# Nanobody edits against a PqqD family protein

Target, a PqqD family protein from Sphingomonadaceae (possibly one domain of it): MSELKLDSIVRRNPEMVSADMDGEMVMMSIEDSAYYGLNAVGSNLWEAMEEPVSVTALCDHVTRNFDIDLATCQSDVMELLTDLRERNLVQLAG

Starting nanobody, numbered sequentially along the chain: QVQLQESGGGLVQAGGSLRLSCAASGSLSSIKLMGWYRQAPGKEREQVAGITRTGSPLYADSVKGRFTISRDNDTVYLQMNSLKPEDTAVYYCAALEPDGDVFVLEPAYWGQGTQVTVSS

Modelled complex:
Amino acid sequence: MSELKLDSIVRRNPEMVSADMDGEMVMMSIEDSAYYGLNAVGSNLWEAMEEPVSVTALCDHVTRNFDIDLATCQSDVMELLTDLRERNLVQLAG
Amino acid sequence: QVQLQESGGGLVQAGGSLRLSCAASGSLSSIKLMGWYRQAPGKEREQVAGITRTGSPLYADSVKGRFTISRDNDTVYLQMNSLKPEDTAVYYCAALEPDGDVFVLEPAYWGQGTQVTVSS
């Protein structure tokens, strides 16, 4: 599995069944026999990845919508995207 | 603690309908999602449908368009239309809450199950 970089292009898995719960996304994974729930920041990212987007652009998006400094944002977003990619919720695009 | 009680199972001919109910009681504040699962003889338990606390539904592809999940407060329903012999299974209600994992929701409570049998 290749490492994510700030210039990587990512997209949410379009085959994932999802639903909104007061701004927090819930997803059903048949393959994993699991449900996942994202918090507010993760849900914001989920919506922003409907189309292919760079990690840099995602971080800029988060800093505009939440009170977080850029360096912390980049670290946290990279960690979350890695976790989501491991569960096939997010894919490299491009 | 949460208690779940299913009802509404039975024997029905192919093409028929059944409505399952799941009454939830107890301390429900941690429950993010209620779900229906099913287990056919000799098979593993599988997801059928889920519904969020706010009423948004999620469906497995195998039942989409035929089954409808809904809720009225703490009671969850599964309307099953156009039933097929392949839908024969014990149907279980589950209440899901966050596990220690950042974003995993785990079935923390299960009902006893209700048998659905679809004859040809």

Structures and binding effects in these notes are all computational inferences; none was measured.

## Leucine 33 to isoleucine, threonine 54 to serine, phenylalanine 103 to isoleucine, leucine 105 to methionine

In the template, Leu33 (CDR1) lay against target Tyr35, and Thr54 (CDR2) against Met21 and Asp22. In CDR3, Phe103 covered Tyr36, Leu38, Leu80, Asp83, Leu84 and Arg87, while Leu105 covered Tyr35, Tyr36 and Gly37. Both CDR3 residues also paired backbone to backbone with the target, at Gly37 and Tyr35.

With these four edits, the mutant was predicted to bind the target less tightly, so the template stayed as it was. Ile33 added contact with Val26, but Ser54 sat only loosely near its old neighbors. Ile103 kept just Tyr36 and Arg87, and Met105 just Tyr35; both backbone pairings survived. Thinner contact at three positions is a plausible reason, though no single edit was isolated.

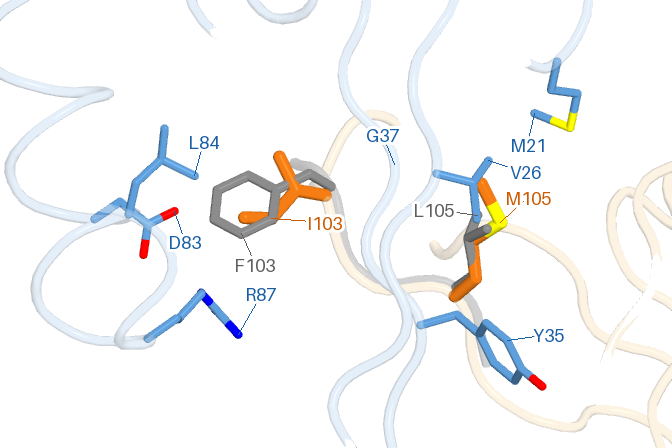
Close-up of phenylalanine 103 to isoleucine and leucine 105 to methionine, with the old side chains gray, the new ones orange and target residues including Tyr35, Gly37, Asp83 and Arg87 blue. Dashes in these pictures mark polar contacts in a single prediction; a bond that most other predictions lack is treated as absent in the text.

## Serine 56 to leucine, tyrosine 59 to threonine

Both residues sit in CDR2. The Ser56 side chain hydrogen-bonded to the backbone of target Asp20, and Tyr59 made only slight contact with Val17 and Met28.

Our calculations indicated that this pair strongly disfavored complex formation, and the template was kept. Leu56 lost the hydrogen bond and hovered near Ala19 and Asp20; Thr59 stayed as peripheral as the tyrosine had been. Farther off, Phe103 let go of Asp83, Leu84 and Arg87, and the binder's Asp101 came close to the target's Asp83. Repulsion between those two negative charges may have contributed.

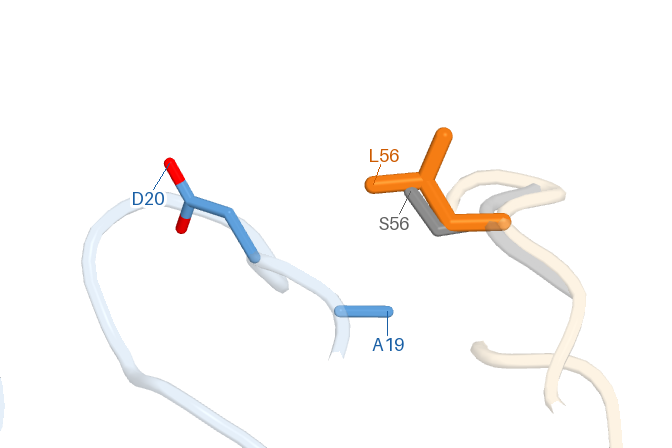
Close-up of serine 56 to leucine beside target residues Ala19 and Asp20.

## Lysine 32 to phenylalanine, leucine 33 to tyrosine, phenylalanine 103 to isoleucine

Lys32 (CDR1) rested on Met21 and formed a salt bridge with target Glu24. Leu33 touched Tyr35, and Phe103 held its broad patch from Tyr36 to Arg87.

Predicted effect of the three edits on target engagement: greatly reduced relative to the template, which was retained. The model did not settle on a reliable arrangement, so there were no new contacts to read. Losing the positive charge of Lys32 opposite Glu24 may have played a part, but the edits were not separated.

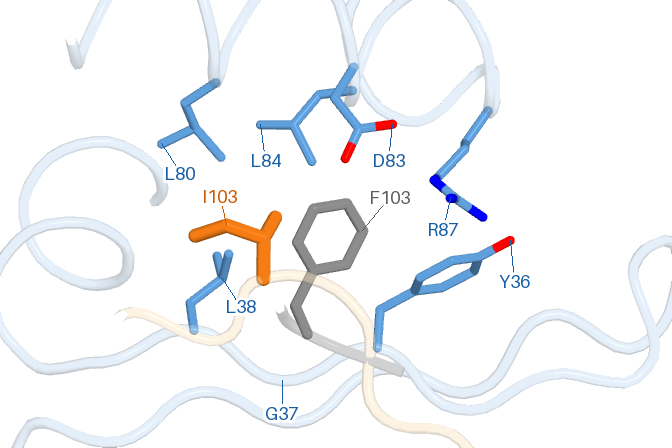
Close-up of phenylalanine 103 to isoleucine, with target residues Tyr36, Gly37, Leu38, Leu80, Asp83, Leu84 and Arg87.

## Leucine 96 to tyrosine, aspartate 101 to glutamate, valine 102 to isoleucine, leucine 105 to isoleucine

All four positions are in CDR3. Leu96 packed against target Tyr35, Asp101 formed a salt bridge with Arg87, and Val102 came near Gly37 without much contact. Leu105 covered Tyr35, Tyr36 and Gly37 and paired with the Tyr35 backbone.

If these edits were engineered in together, the target would be expected to find the binder a much looser partner. The template was unchanged. No dependable complex emerged from the modelling, leaving nothing to show which substitution did the damage.

## Tyrosine 59 to glutamate, phenylalanine 103 to isoleucine, leucine 105 to isoleucine

Tyr59 was still a marginal neighbor of Val17 and Met28. Phe103 and Leu105 held the CDR3 contacts already described, including their backbone pairings with Gly37 and Tyr35.

When introduced into this binder, the trio was predicted to improve binding to the target. All three edits were carried forward into a new template. Glu59 remained marginal. Ile103 again kept only Tyr36 and Arg87 plus its backbone pairing, while Ile105 kept Tyr35, Tyr36 and its own pairing. Leu58 gained Val26 and Met27 but gave up Tyr35. With less side-chain contact at 103, these contacts do not explain the gain; they do suggest that the large phenylalanine was not essential.

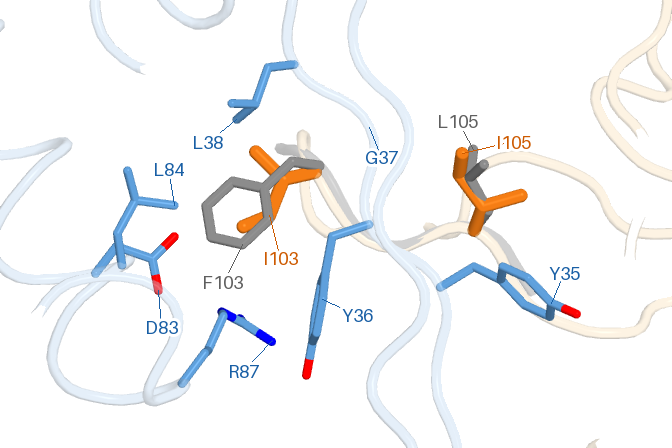
Close-up of phenylalanine 103 to isoleucine and leucine 105 to isoleucine, with target residues including Tyr35, Tyr36, Gly37, Asp83 and Arg87.

## Proline 98 to tryptophan, glycine 100 to proline

Neither of these CDR3 residues had a steady contact with the target in the template.

Within the binder, this paired change was predicted to increase affinity for the target, and both edits joined the template. Trp98 now lay across Met21, Glu24, Gly37 and Leu38, and Pro100 came near Asn39. There were costs elsewhere: Lys32 lost its salt bridge with Glu24, Gln47 lost Ile30, and Leu58 lost Met27. The likely benefit was the large aromatic surface of Trp98, placed where the proline had offered nothing, though the contribution of Pro100 was not tested separately.

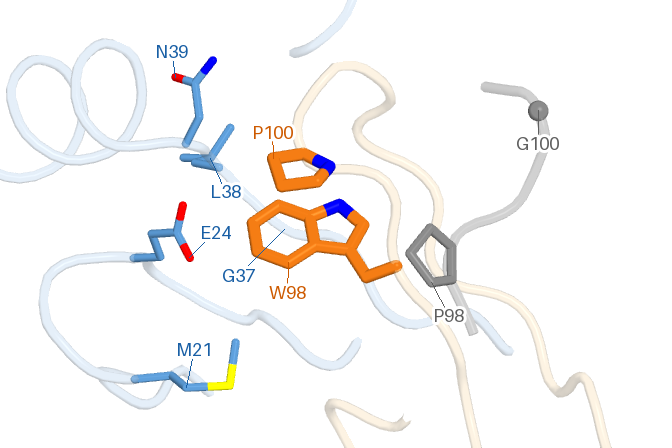
Close-up of proline 98 to tryptophan and glycine 100 to proline, with target residues Met21, Glu24, Gly37, Leu38 and Asn39.

## Glycine 50 to arginine, arginine 53 to lysine, serine 56 to glutamate, tryptophan 98 to phenylalanine

The first three positions are in CDR2. The Gly50 backbone hydrogen-bonded to target Tyr35, Arg53 packed on Met21 and bridged to Asp22, and Ser56 bonded to the Asp20 backbone. In CDR3, Trp98 covered Met21, Glu24, Gly37 and Leu38.

With these edits, the mutant was predicted to bind the target far less tightly, and the template stood. The modelled complex was too uncertain to give contacts. A bulky, charged arginine in place of glycine, close to Tyr35, may have been hard to accommodate, but the other three edits cannot be cleared.

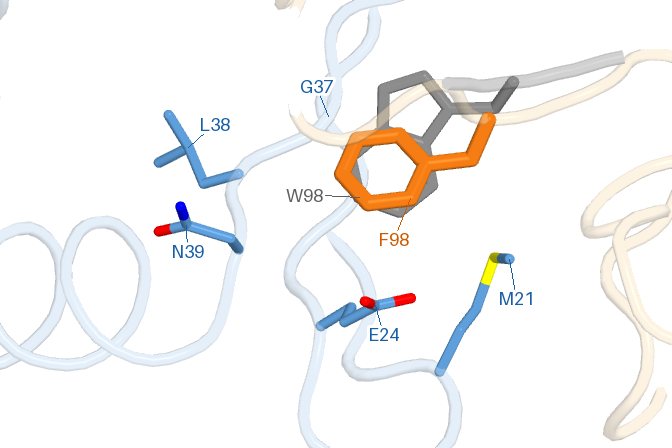
Close-up of tryptophan 98 to phenylalanine, with target residues Met21, Glu24, Gly37, Leu38 and Asn39.

## Proline 57 to threonine, leucine 58 to isoleucine, leucine 96 to valine, proline 100 to methionine

Pro57 (CDR2) grazed Ala19. Its neighbor Leu58 was deeply engaged, touching Val17, Ser18, Ala19, Val26, Met28 and Tyr35. In CDR3, Leu96 packed on Tyr35 and Pro100 sat near Asn39.

Our calculations indicated that the set strongly disfavored complex formation, so none of it was kept. Again the model gave no trustworthy placement. Without one, the loss cannot be assigned to any of the four positions.

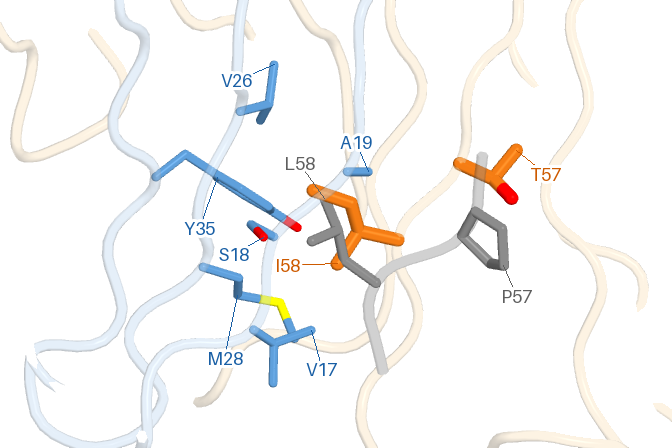
Close-up of leucine 58 to isoleucine and proline 57 to threonine, with target residues Val17, Ser18, Ala19, Val26, Met28 and Tyr35.

## Leucine 33 to phenylalanine, serine 56 to asparagine, isoleucine 103 to leucine, isoleucine 105 to glutamate

Leu33 now touched Val26 as well as Tyr35, and Ser56 bonded to the Asp20 backbone. Ile103 packed on Arg87 and paired with Gly37. Ile105 reached Val26, Tyr35, Tyr36 and Gly37 while pairing with the Tyr35 backbone.

Predicted effect on target engagement: greatly reduced relative to the template, which was kept. Phe33 added Met21, Asn56 preserved the hydrogen bond, and Leu103 added Tyr36 and Leu84. Glu105, however, kept only Tyr35 and its backbone pairing, and Trp98 lost Glu24 and Leu38. A charged side chain in a largely nonpolar spot is the likeliest problem, though this was not isolated.

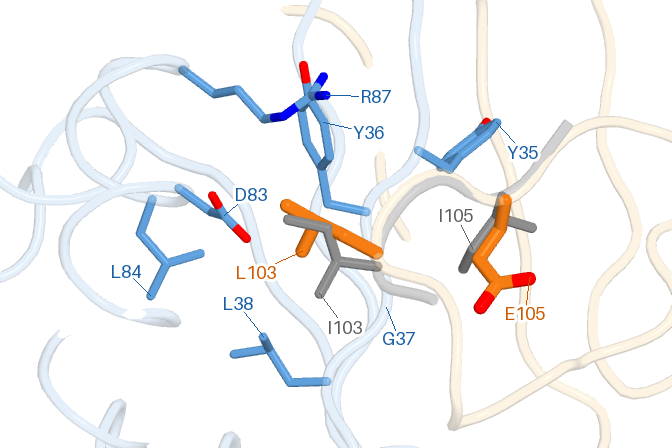
Close-up of isoleucine 103 to leucine and isoleucine 105 to glutamate, with target residues including Tyr35, Tyr36, Gly37, Leu84 and Arg87.

## Lysine 32 to glutamate, leucine 33 to threonine, arginine 53 to lysine, isoleucine 105 to leucine

Lys32 packed on Met21, Leu33 on Val26 and Tyr35, and Arg53 on Met21 with a salt bridge to Asp22. Ile105 held its four-residue patch and its pairing with Tyr35.

If these edits were engineered in, the target would be expected to find the binder a looser partner. The template did not change. Glu32 faced target Glu24, Thr33 lost Val26, and Lys53 lost the salt bridge and most of its contact. Leu105 lost only Gly37. Placing a negative charge near Glu24 probably hurt, alongside any effect of the other edits.

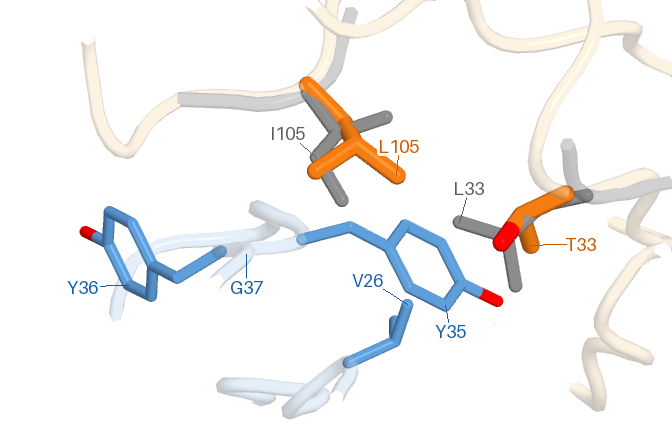
Close-up of isoleucine 105 to leucine and leucine 33 to threonine, with target residues Val26, Tyr35, Tyr36 and Gly37.

## Leucine 96 to isoleucine, isoleucine 103 to proline, isoleucine 105 to methionine

These CDR3 residues touched Tyr35 (Leu96), Arg87 (Ile103) and the patch from Val26 to Gly37 (Ile105), with backbone pairings at 103 and 105.

When introduced together, the edits were predicted to impair binding severely, and the template was retained. Ile96 still packed on Tyr35. Pro103 exchanged Arg87 for Tyr36, and Met105 exchanged Tyr36 for Met21; both pairings persisted. Elsewhere, Lys32 lost Met21 and Ser56 lost its hydrogen bond to Asp20. So much contact survived that the list does not account for so large a drop.

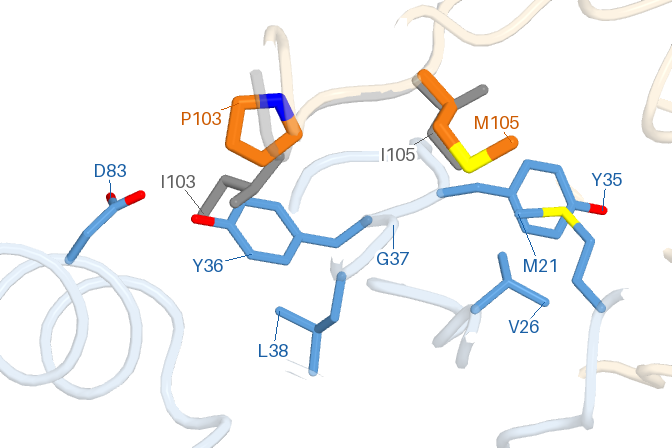
Close-up of isoleucine 105 to methionine and isoleucine 103 to proline, with target residues including Met21, Val26, Tyr35, Tyr36 and Gly37.

## Leucine 58 to phenylalanine, proline 100 to valine

Leu58 still filled the patch formed by Val17, Ser18, Ala19, Val26, Met28 and Tyr35, and Pro100 lay near Asn39.

Within the binder, this change was predicted to decrease affinity for the target sharply, and the template stayed. Phe58 kept every old contact and added Met27; Val100 came near Glu24 and Asn39. Yet Gln47 lost its hydrogen bond to the Ala34 backbone, Ser56 lost its own to Asp20, and Trp98 left Met21. Fitting the larger ring may have disturbed these neighbors, although Val100 changed at the same time.

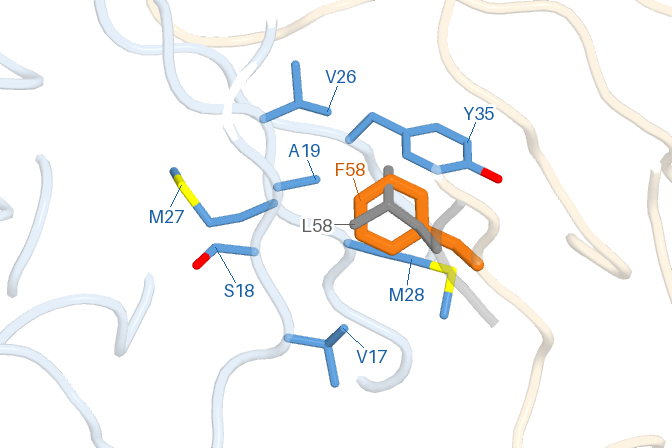
Close-up of leucine 58 to phenylalanine, with target residues Val17, Ser18, Ala19, Val26, Met27, Met28 and Tyr35.

## Threonine 52 to serine, leucine 58 to isoleucine, aspartate 101 to serine, valine 104 to tyrosine

In CDR2, Thr52 packed on Met21 and Leu58 on its broad patch. In CDR3, Asp101 no longer had a steady target contact, and Val104 packed on Tyr36.

With these edits, the mutant was predicted to bind the target more tightly, and all four entered the new template. Ser52 kept Met21. Ile58 gained Met21 while losing Tyr35, Ser101 stayed free, and Tyr104 moved to Ala34. Thr54 now hydrogen-bonded with Asp22, and Gln47 with the Ser29 backbone. Against that, Ser56 lost its bond to Asp20, and Lys32 and Trp98 both lost Met21. The added polar contacts may have helped, but the edits responsible were not isolated.

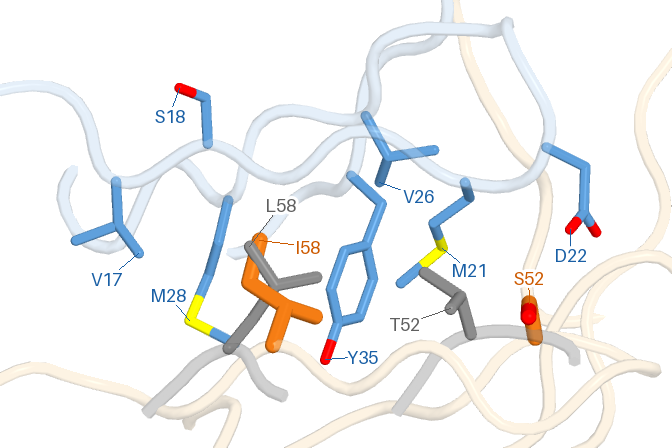
Close-up of leucine 58 to isoleucine and threonine 52 to serine, with target residues including Val17, Met21, Asp22, Val26 and Met28.

## Proline 100 to asparagine, isoleucine 105 to methionine

Pro100 sat near Asn39, and Ile105 covered Val26, Tyr35, Tyr36 and Gly37 with its backbone pairing to Tyr35.

Our calculations indicated that this pair strongly disfavored complex formation, leaving the template in place. Asn100 had no steady contact. Met105 kept Val26, Tyr35 and the pairing but lost Tyr36 and Gly37, while Ser52 gained a hydrogen bond with Asp22. Reduced coverage at 105 may have contributed, though it seems modest beside the size of the loss.

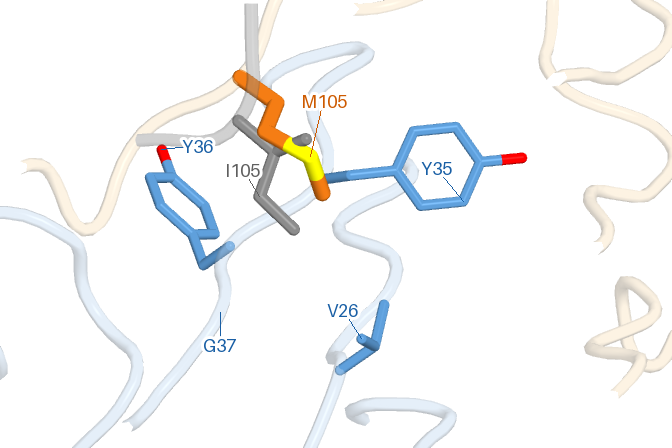
Close-up of isoleucine 105 to methionine, with target residues Val26, Tyr35, Tyr36 and Gly37.

## Threonine 54 to leucine, tyrosine 104 to arginine, isoleucine 105 to valine

Thr54 packed on and hydrogen-bonded with Asp22, Tyr104 rested on Ala34, and Ile105 held its usual patch.

Predicted effect on target engagement: greatly reduced relative to the template, which was kept. Leu54 still touched Asp22 but without the hydrogen bond. Arg104 reached Ala34 and Tyr36 but came close to target Arg87, and the smaller Val105 kept only Tyr35 and its pairing. Repulsion between the two arginines is one likely cost among several.

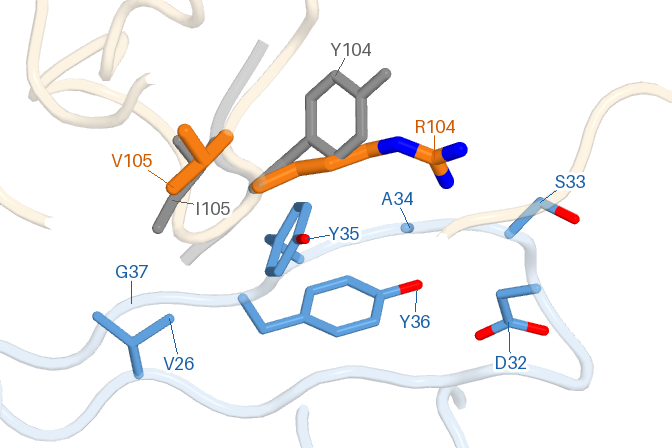
Close-up of isoleucine 105 to valine and tyrosine 104 to arginine, with target residues including Val26, Ala34, Tyr35, Tyr36 and Gly37.

## Leucine 33 to valine, isoleucine 103 to phenylalanine, isoleucine 105 to tryptophan

Leu33 packed on Met21 and Tyr35. Ile103 touched Tyr36, Asp83 and Arg87 and paired with Gly37, while Ile105 kept its patch and its Tyr35 pairing.

If these edits were engineered in, the target would be expected to find the binder a much looser partner; the template was unchanged. The predicted pose was unreliable, so no replacement contacts could be described. Tryptophan may simply have been too large for position 105, but this remains a guess with three edits in play.

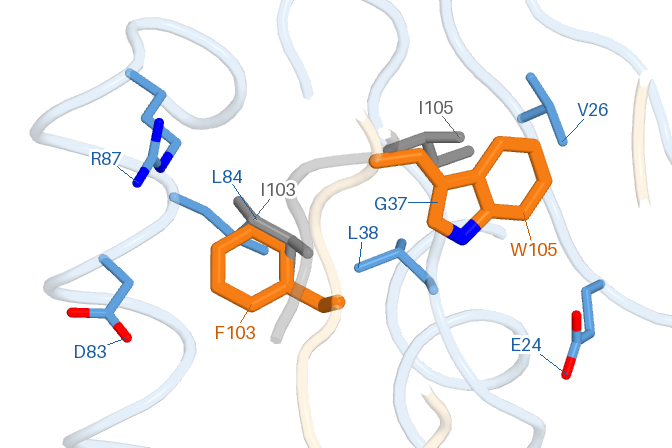
Close-up of isoleucine 103 to phenylalanine and isoleucine 105 to tryptophan, with target residues including Val26, Gly37, Asp83, Leu84 and Arg87.

## Proline 57 to tyrosine, isoleucine 58 to glycine, isoleucine 103 to lysine, tyrosine 104 to isoleucine

Pro57 brushed Ala19 and Met21. Ile58 covered Val17, Ser18, Ala19, Met21, Val26 and Met28. Ile103 touched Tyr36, Asp83 and Arg87, and Tyr104 touched Ala34.

When introduced together, the edits were predicted to impair binding severely, and none was carried forward. The model could not place the binder with confidence. Glycine at 58 removes the side chain that had covered that broad patch, a likely contributor to the loss.

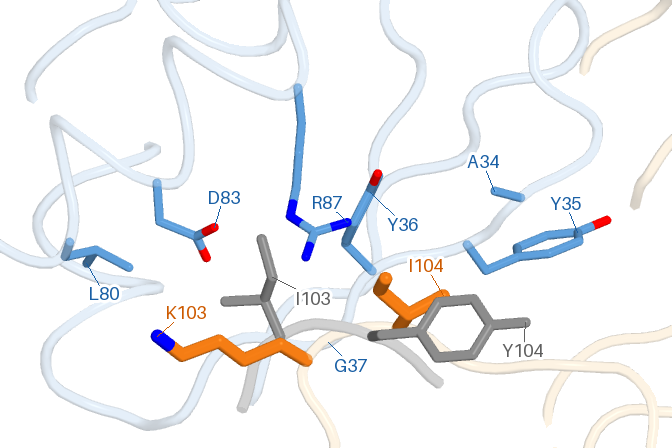
Close-up of isoleucine 103 to lysine and tyrosine 104 to isoleucine, with target residues including Ala34, Tyr36, Gly37, Asp83 and Arg87.

## Threonine 54 to isoleucine, serine 56 to tyrosine, leucine 96 to phenylalanine, isoleucine 105 to methionine

Thr54 bonded with Asp22, Ser56 packed on Met21, Leu96 on Tyr35, and Ile105 on its four-residue patch.

Within the binder, this combination was predicted to decrease affinity for the target sharply, so the template stayed. Ile54 touched Asp22 without the hydrogen bond. Tyr56 added Asp22, Phe96 kept Tyr35, and Met105 lost only Gly37. Gln47 also lost its bond to the Ser29 backbone. Replacing polar Thr54 with a nonpolar residue beside Asp22 may have been costly, but the edits were not separated.

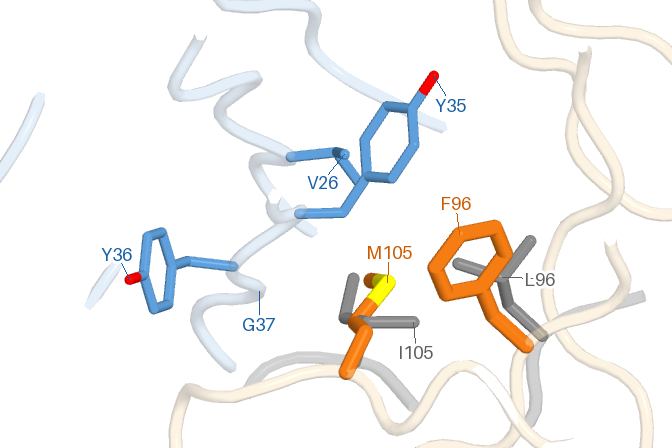
Close-up of isoleucine 105 to methionine and leucine 96 to phenylalanine, with target residues Val26, Tyr35, Tyr36 and Gly37.

## Glycine 50 to isoleucine, proline 57 to tyrosine, proline 100 to leucine

The Gly50 backbone hydrogen-bonded to Tyr35, Pro57 skirted Ala19 and Met21, and Pro100 lay near Asn39.

With these edits, the mutant was predicted to bind the target far less tightly, and the template was retained. Ile50 packed on Met21 and Tyr35 but lost the backbone hydrogen bond. Tyr57 and Leu100 stayed marginal. Leu33 lost Tyr35, and Ile58 lost Val17. The added bulk at 50 may have displaced these neighbors.

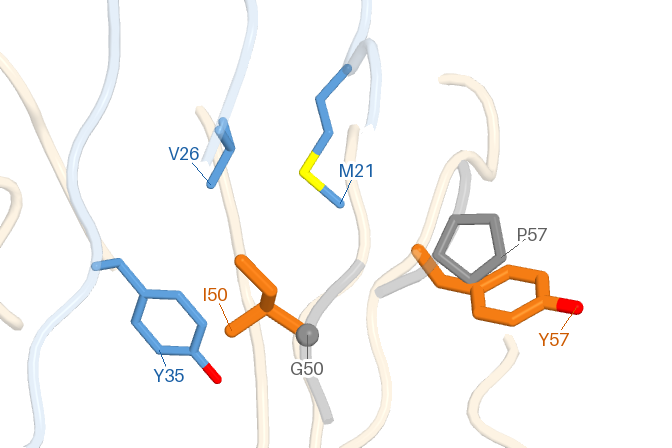
Close-up of glycine 50 to isoleucine and proline 57 to tyrosine, with target residues Met21, Val26 and Tyr35.

## The best design

The overall best was the template formed when serine 52, isoleucine 58, serine 101 and tyrosine 104 were added. It was predicted to bind far better than the starting nanobody, through a confidently modelled interface.

Best nanobody sequence: QVQLQESGGGLVQAGGSLRLSCAASGSLSSIKLMGWYRQAPGKEREQVAGISRTGSPIEADSVKGRFTISRDNDTVYLQMNSLKPEDTAVYYCAALEWDPSVIYIEPAYWGQGTQVTVSS

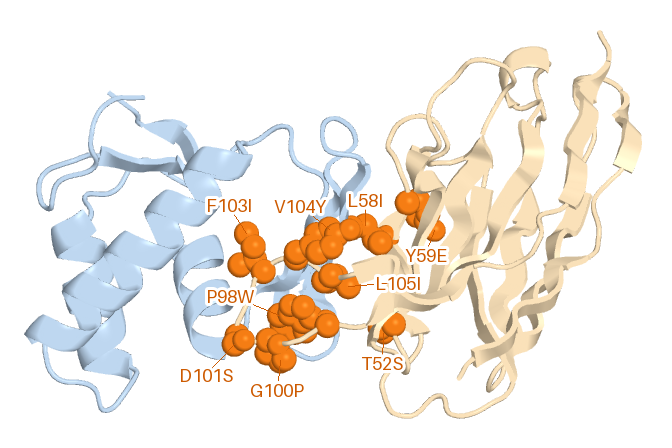
The whole final complex, with the target pale blue, the binder pale orange and the side chains that differ from the start shown as orange spheres.

## What this target wants from a binder

The predictions favor a nonpolar CDR3 core against the target's Val26, Tyr35, Tyr36 and Gly37. Isoleucine at 105 served the best design; sets with leucine, methionine, valine, glutamate or tryptophan there, tried after isoleucine was adopted, all lost. Backbone pairing alone was not enough, since it survived in several of those mutants. Isoleucine at 103 was also favored, pairing with Gly37 beside Asp83 and Arg87. Leucine suited 96 and 33, where every replacement came in a losing set.

At 58, a midsized nonpolar residue fits the patch from Val17 to Met28: leucine and isoleucine both appeared in successful templates, while phenylalanine and glycine came in losing sets. Tryptophan at 98 offers broad aromatic contact with Glu24, Gly37 and Leu38. Tyrosine at 104 and proline at 100 belong to the best design, though their separate value is unknown.

In CDR2, the predictions favor keeping glycine at 50, where both larger residues lost, and threonine at 54, which can hydrogen-bond with Asp22. Serine at 56 also outlasted its replacements, but its bond to Asp20 was not essential.

Charge deserves care: avoid negative groups near Glu24 or Asp83, positive ones near Arg87, and glutamate in the nonpolar patch at 105. Most of these edits were tested in groups, so single substitutions would be the clearest next test.